The target was aryl-sulfate sulfotransferase from Phyllobacteriaceae.

Target sequence: MNGPAGPAPQSGSPQSGSIVRKRSISIRGHATSFSLEDAFFEIVEAIARQRGISLAALVAEIDDNRDKRANLSSALRLHALEWVKSGGRIEE

Starting minibinder sequence: SPEERLERQLSVALSRAFRALANGRSKATQLALAERARRLAKRSPKRQDIPELIDKMLEWIRELPQ

Here is the predicted structure of the unmutated complex.
């Protein structure tokens, strides 16, 4: 467990939240997938909790309203950014 | 591949910039991280949605109090 004298300080990853994961949900009976960094996904989950709706419902709403130029992942990133701009915060 | 490496670097930089924003880090930290993400995004041709997101981040950060 303990290493040699003087423990190595870098046990934490500076890339926490940078992992991109493919995710799938059902929207209107169709499987929809998107790839999103954990950092953004955590905020999307927080938004759904604050609004009292399911993640799938939030993603469907964003998908319905997104700019045609933006894929779903980009629309989700933008939505997370706008929420933070309005005063939303994740708790660390 | 070089494209995959660039995409990973951009994802890391974008995530760091976003987390700094979301956690209320200093203006200087937010600027530095967003500007790095912007430089990486400019090296990724043909996509407008990521540079637009970063430009919105930068516009907001620049208006933050010192």
């Amino acid at each position: 467990m303990n290493g040699p004298a003087g423990p190595a300080p870098q046990s934490g990853s500076p890339q926490s939240g940078s992992i991109v994961r493919k995710r799938s949900i059902s929207i209107r009976g169709h499987a929809t997938s998107f790839s999103l960094e954990d950092a953004f996904f955590e905020i999307v989950e927080a938004i759904a909790r604050q609004r009292g709706i399911s993640l799938a419902a939030l993603v469907a709403e964003i998908d319905d309203n997104r700019d045609k130029r933006a894929n779903l992942s980009s629309a989700l990133r933008l939505h997370a950014l706008e929420w933070v701009k309005s005063g939303g915060r994740i708790e660390e | 591949s070089p494209e995959e490496r660039l995409e990973r670097q951009l994802s890391v930089a974008l995530s760091r910039a976003f987390r700094a924003l979301a956690n209320g880090r200093s203006k200087a930290t937010q600027l530095a991280l967003a500007e790095r993400a912007r430089r990486l995004a400019k090296r990724s041709p043909k996509r407008q949605d990521i540079p637009e997101l970063i430009d919105k981040m930068l516009e907001w950060i620049r208006e933050l109090p010192q």

All structures and changes in binding were predicted by a computational model, and none was measured.

## Candidate 1: L53D

The starting design served as the first template, the best design so far on which each candidate was built. Its Leu53, in helix 3, lay against target Phe40, Arg77, Leu78 and Leu81. L53D reduced predicted binding and was not kept. Asp53 formed a salt bridge with target Arg77 and a hydrogen bond to Ser74, but left Phe40 and Leu81, while binder Asp49 lost its own bond to Ser74. In this background, the polar gains apparently did not cover the losses.

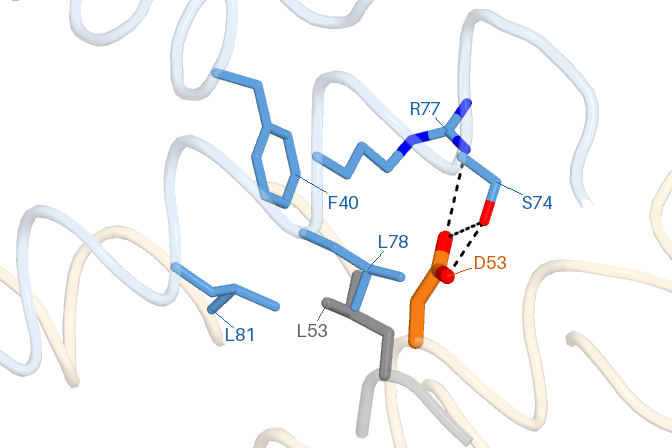
L53D with target Phe40, Ser74, Arg77, Leu78 and Leu81, showing the old side chain in gray, the new one in orange and target residues in blue. Throughout, dashed lines are the polar contacts of just the one model drawn; the text goes by what most predictions agree on, which may be fewer bonds.

## Candidate 2: F18W

Binder Phe18, in helix 1, occupied a hydrophobic patch formed by target Ala39, Phe40, Ile43, Ala80, Leu81 and Val84. F18W was a far poorer predicted binder and was discarded. The model could not place it reliably on the target, possibly because the larger indole did not fit the patch.

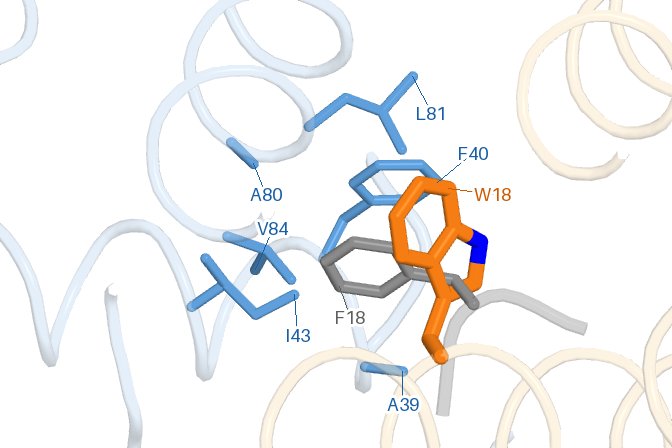
F18W with target Ala39, Phe40, Ile43, Ala80, Leu81 and Val84.

## Candidate 3: R16K

Arg16, in binder helix 1, had no persistent contact with the target. R16K left predicted binding essentially unchanged and was not adopted. Lys16 was equally uninvolved, as might be expected of a charge-preserving replacement outside the interface.

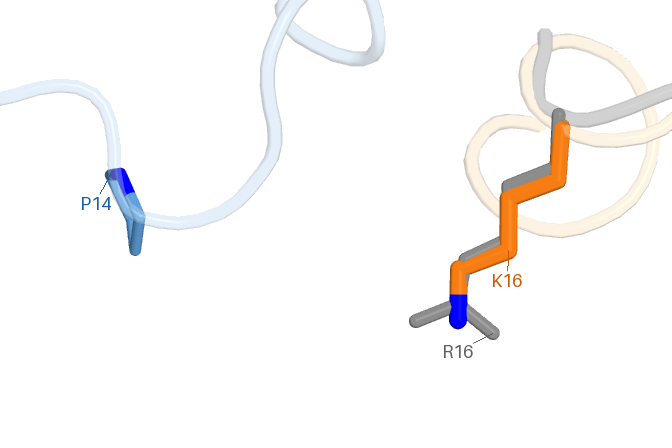
R16K with target Pro14.

## Candidate 4: R47K

Arg47, in a binder loop, also lacked a persistent target contact. R47K improved predicted binding and became the template. Lys47 found no stable partner either, so the contacts did not explain the gain.

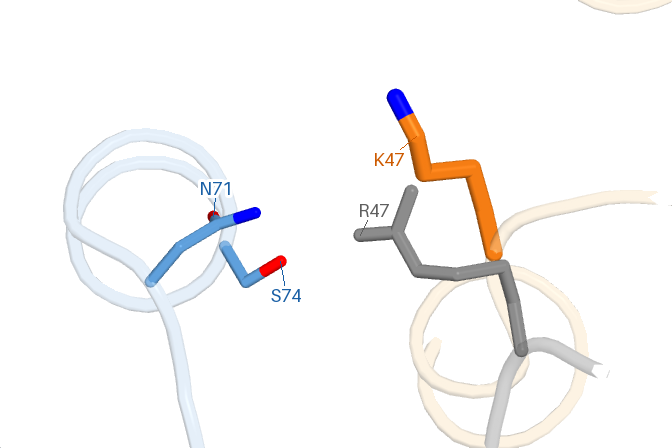
R47K with target Asn71 and Ser74.

## Candidate 5: S15F

Ser15, in binder helix 1, only grazed target Ile19, Glu37 and Ala39. With S15F, computed binding went down sharply, and the template was retained. Phe15 rested on target Ala39 and the binder shifted. Binder Asp49 gained a salt bridge to target Arg77, but binder Phe18 and Arg19 came off target Ala39, and Arg19 lost its bridge to target Glu42. The ring probably needed more room than the site offered.

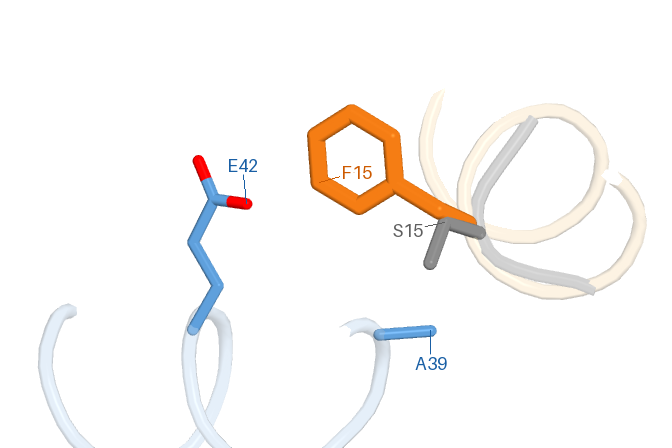
S15F with target Ala39 and Glu42, the old binder superimposed on the new pose.

## Candidate 6: S15R

S15R put a long, charged side chain in place of the same lightly engaged serine. This candidate was far inferior by the score and was dropped. Arg15 reached target Ala39 and paired with Glu42, but the binder moved, picking up target Ile19 and Ile90. Binder Phe18 and Arg19 again lost target Ala39, and Phe18 also lost target Ala80. Similar results from such different side chains suggested that size was the problem.

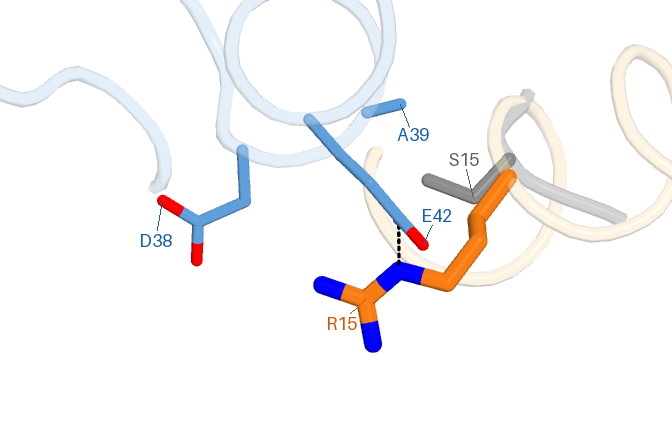
S15R with target Asp38, Ala39 and Glu42, the old binder superimposed on the new pose.

## Candidate 7: S11I+L14K

In binder helix 1, Ser11 brushed target Ile19, Val20 and Glu37, and Leu14 rested on target Phe40. S11I+L14K was about as likely to bind as the template, by the model, and was not kept. Ile11 contacted target Val20, while Lys14 retained target Phe40 and formed a salt bridge with Glu37. The lysine also lay near the positive charge of target Arg77, which gained a bridge to binder Asp49 but lost contact with binder Ile50. Gains and penalties may have cancelled.

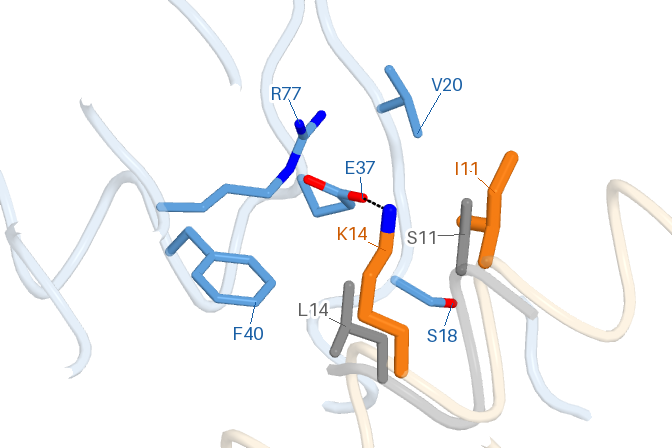
S11I+L14K with target Ser18, Val20, Glu37, Phe40 and Arg77.

## Candidate 8: L53R+K56R

In binder helix 3, Leu53 contacted target Phe40, Arg77, Leu78 and Leu81, and Lys56 lay against target Leu78. L53R+K56R greatly reduced predicted binding and was rejected. No dependable binding arrangement emerged. An arginine at position 53 may have been repelled by target Arg77, although neither replacement was tested alone.

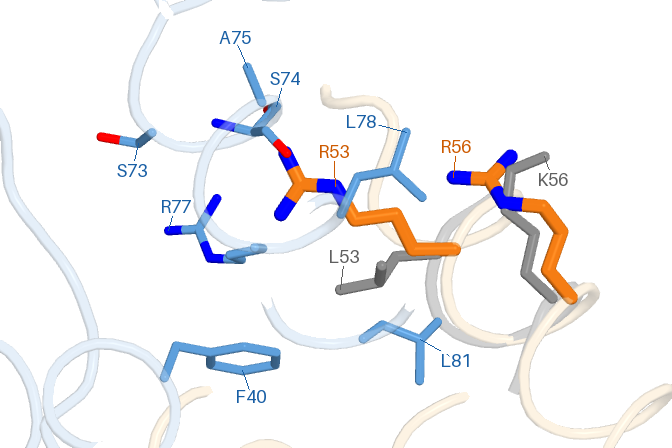
L53R+K56R superimposed on the earlier design's pose, with target residues including Phe40, Ser74, Arg77, Leu78 and Leu81.

## Candidate 9: L53D+W60Y

L53D+W60Y altered the same leucine together with Trp60, further along binder helix 3, which touched target Val84 and Lys85. Computed binding went up, and both replacements joined R47K in the template. Asp53 again bonded to target Ser74 and Arg77, at the cost of the bond from binder Asp49 to Ser74, while Tyr60 kept only target Lys85. In helix 1, binder Val12 gained target Ile19, binder Leu14 gained target Glu37, and binder Arg19 added a salt bridge to target Asp38. Because L53D alone had been unfavorable, the smaller ring at position 60 may have let the binder settle differently. However, W60Y was never tested alone, and Lys47 was now also present.

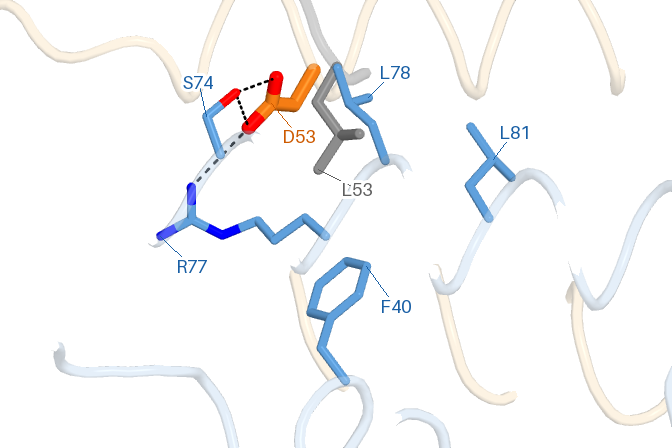
L53D with target Phe40, Ser74, Arg77, Leu78 and Leu81.

## Candidate 10: R19L

Arg19, in binder helix 1, formed salt bridges with target Asp38 and Glu42 and leaned on Ala39. R19L was much less likely to bind, by the model, and was discarded. Leu19 preserved the Ala39 contact but could not pair with the acids, the probable main cause. The contacts of binder Val12, Leu14 and Ile50 with target Ile19, Glu37 and Arg77, respectively, also disappeared, although new ones formed with target Ser18 and Glu37.

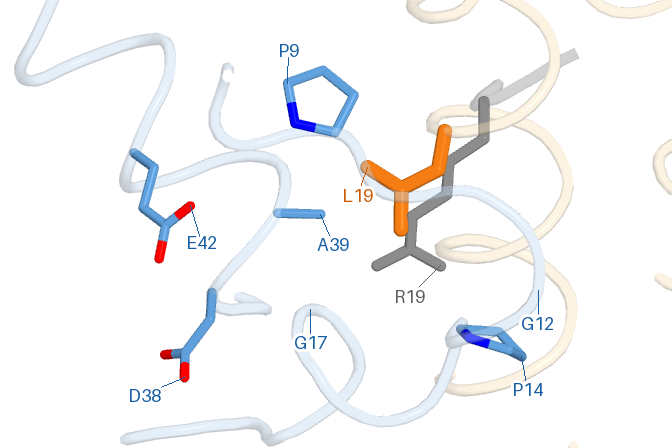
R19L with target residues including Asp38, Ala39 and Glu42.

## Candidate 11: Y60Q

Tyr60, in binder helix 3, lay along target Lys85. Y60Q was a poorer predicted binder, so tyrosine stayed. Gln60 still touched Lys85 and hydrogen-bonded to the backbone of target Leu81, but binder Asp53 lost target Leu78. An aromatic ring probably covered this part of the target helix better than a flexible amide.

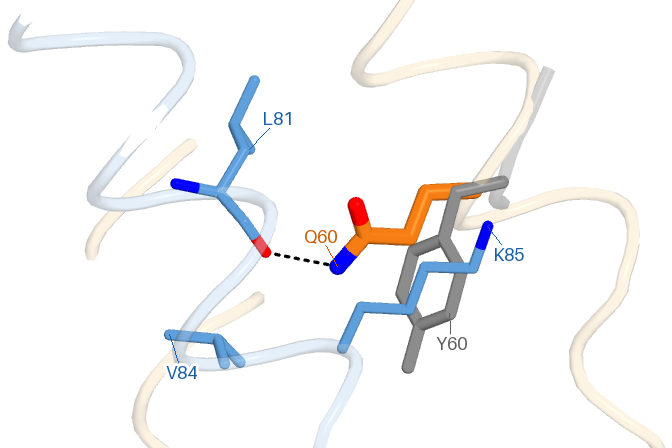
Y60Q with target Leu81, Val84 and Lys85.

## Candidate 12: D53I

Binder Asp53 hydrogen-bonded to target Ser74, paired with Arg77 and touched Leu78. Computed binding held roughly level with D53I, and the template stood. Ile53 lay against target Phe40, Arg77 and Leu81. Binder Asp49 recovered its bond to target Ser74, while binder Ile50 lost target Arg77. The site appeared to accept either nonpolar contact or charge pairing in this background.

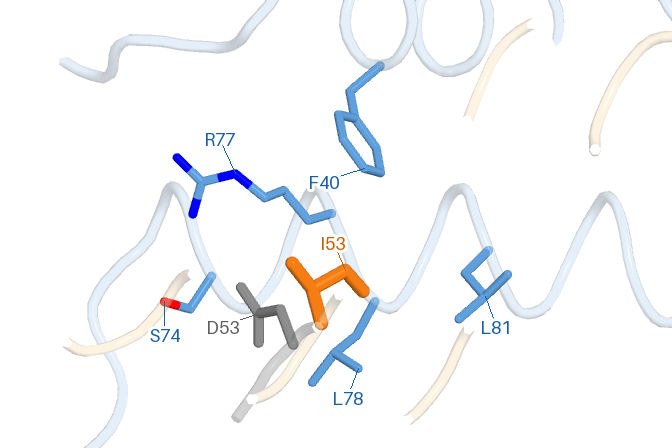
D53I with target Phe40, Ser74, Arg77, Leu78 and Leu81.

## Candidate 13: S11Q+F18L

Binder Ser11 skimmed target Ile19, Val20 and Glu37, while binder Phe18 spanned the hydrophobic patch. Predicted binding was reduced by S11Q+F18L, which was not retained. Gln11 contacted target Val20 and Glu37, and binder Ser15 bonded to the target backbone at Asp38 and Ala39. Leu18, however, no longer reached target Ala80, Leu81 or Val84, and binder Leu21 lost Leu81 and Val84 too. Binder Leu14 also left target Phe40. The diminished hydrophobic coverage probably outweighed the additions.

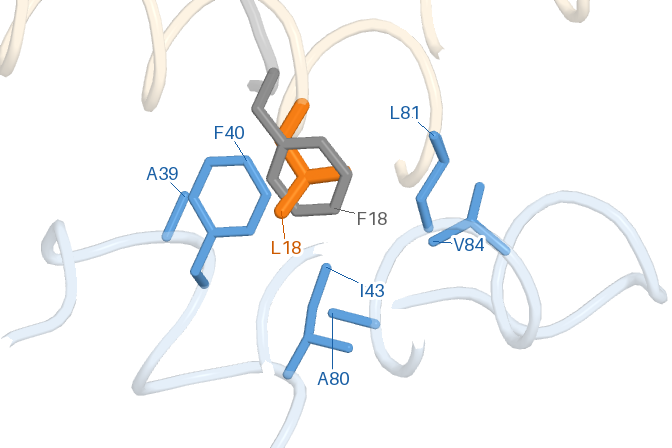
F18L with target Ala39, Phe40, Ile43, Ala80, Leu81 and Val84.

## Candidate 14: F18V+D49V

F18V+D49V replaced the same phenylalanine along with Asp49 of binder helix 3, which touched target Ser74 and hydrogen-bonded to the backbone of Asn71. Computed binding went down steeply, and neither replacement was kept. Val18 reached only target Ala39 and Phe40, and Val49 scarcely met target Glu37. The binder shifted, and its Arg19 lost the bridge to target Asp38. Weakening the hold of both helices at once may have been responsible.

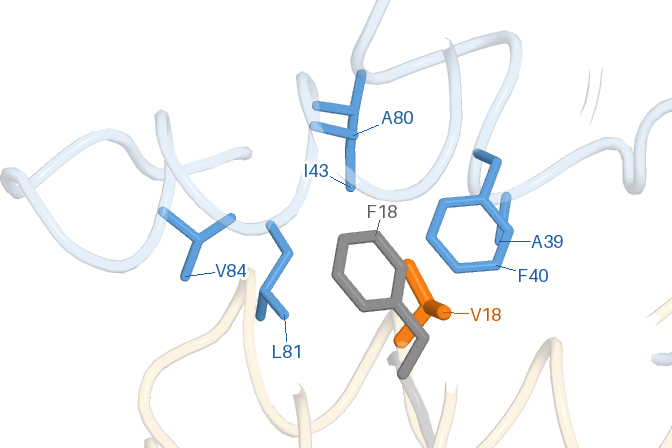
F18V with target Ala39, Phe40, Ile43, Ala80, Leu81 and Val84.

## Candidate 15: F18I+I50Y

Binder Phe18, on the hydrophobic patch, was replaced together with Ile50 of helix 3, which rested on target Arg77. F18I+I50Y was comparable to the template by the score and was not adopted. Ile18 covered only target Ala39, Phe40 and Ile43, but Tyr50 hydrogen-bonded to target Glu37 and Arg77. Binder Ala22 gained target Ile43 and Ile90, and binder Asp49 paired with target Arg77. These additions may have offset the missing ring and other losses, including the bridge to target Asp38.

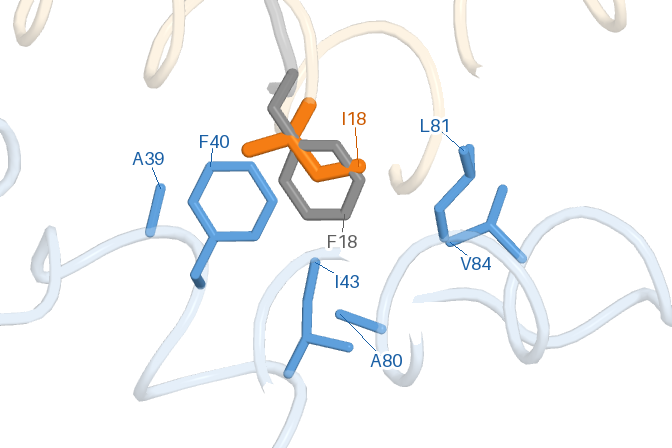
F18I with target Ala39, Phe40, Ile43, Ala80, Leu81 and Val84.

## Candidate 16: N23R

Asn23, in binder helix 1, made no lasting contact with the target. N23R was a better predicted binder and became the template. Arg23 lay against target Ile90 and Glu92 and hydrogen-bonded to the backbone of Glu91. Binder Ala22 and Ser15 bonded to the target backbone at Ile90 and Ala39, respectively. Binder Tyr60 reached target Val84 as binder Leu21 and Ala22 left it, and Leu21 also left target Leu81. The long, positive side chain probably suited the target's acidic C-terminal loop.

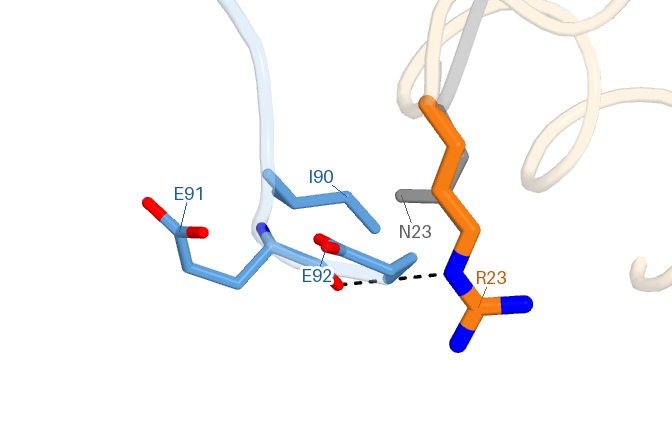
N23R with target Ile90, Glu91 and Glu92.

## Candidate 17: L14V+D53N

Binder Leu14 touched target Glu37 and Phe40, and binder Asp53 engaged target Ser74, Arg77 and Leu78. L14V+D53N was inferior by the score and was set aside. Val14 retained only Phe40, while Asn53 hydrogen-bonded to Ser74 and Arg77 without a salt bridge. Binder Val12, Ser15 and Arg19 lost their links to target Ile19, Ala39 and Asp38, respectively. Shorter reach, lost charge or both could have contributed.

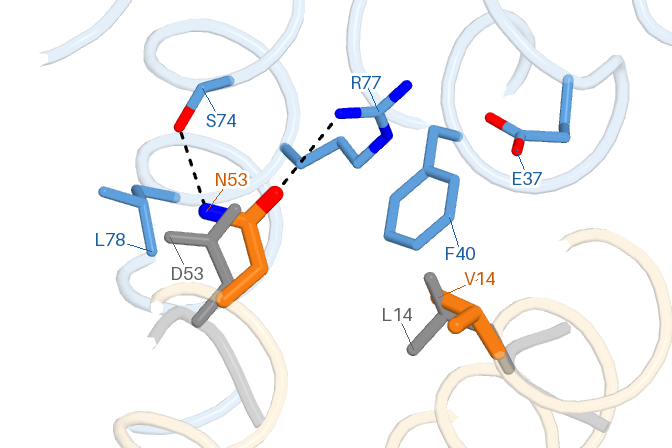
L14V+D53N with target Glu37, Phe40, Ser74, Arg77 and Leu78.

## Final design and target preferences

Candidate 16 was the best design overall. It carried N23R+R47K+L53D+W60Y and was a far better predicted binder than the starting design.

Final sequence: SPEERLERQLSVALSRAFRALARGRSKATQLALAERARRLAKRSPKKQDIPEDIDKMLEYIRELPQ

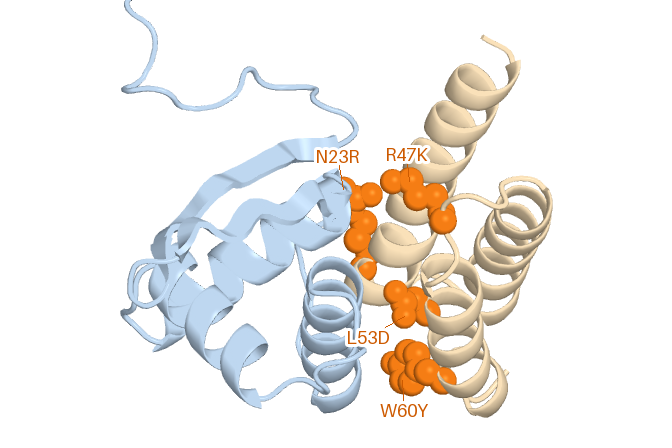
The final complex, with the target in pale blue, the binder in pale orange and side chains that differ from the start as orange spheres.

The predictions favored a hydrophobic center bordered by complementary charges. In binder helix 1, phenylalanine at position 18 spanned the patch around target Phe40, Ile43, Leu81 and Val84, supported by leucine at position 14 and a small residue at 15. Arginine was favored at position 19, facing target Asp38 and Glu42, and at 23, reaching target Ile90 to Glu92.

In helix 3, binder Asp49 and Ile50 met target Ser74 and Arg77, and binder Lys56 and Met57 covered target Leu78 and Leu81. Position 60 favored an aromatic residue beside target Lys85, and in the final design this tyrosine also hydrogen-bonded to target Arg89. With Tyr60 present, binder position 53 accepted aspartate or isoleucine about equally. Lysine was preferred at loop position 47 for no evident structural reason.

The predictions disfavored bulk at binder position 15, tryptophan at 18, leucine in place of the charge at 19 and glutamine at 60. Paired replacements also argued, less directly, against arginines at 53 and 56 together, and against a smaller residue at 18 without compensating contacts elsewhere.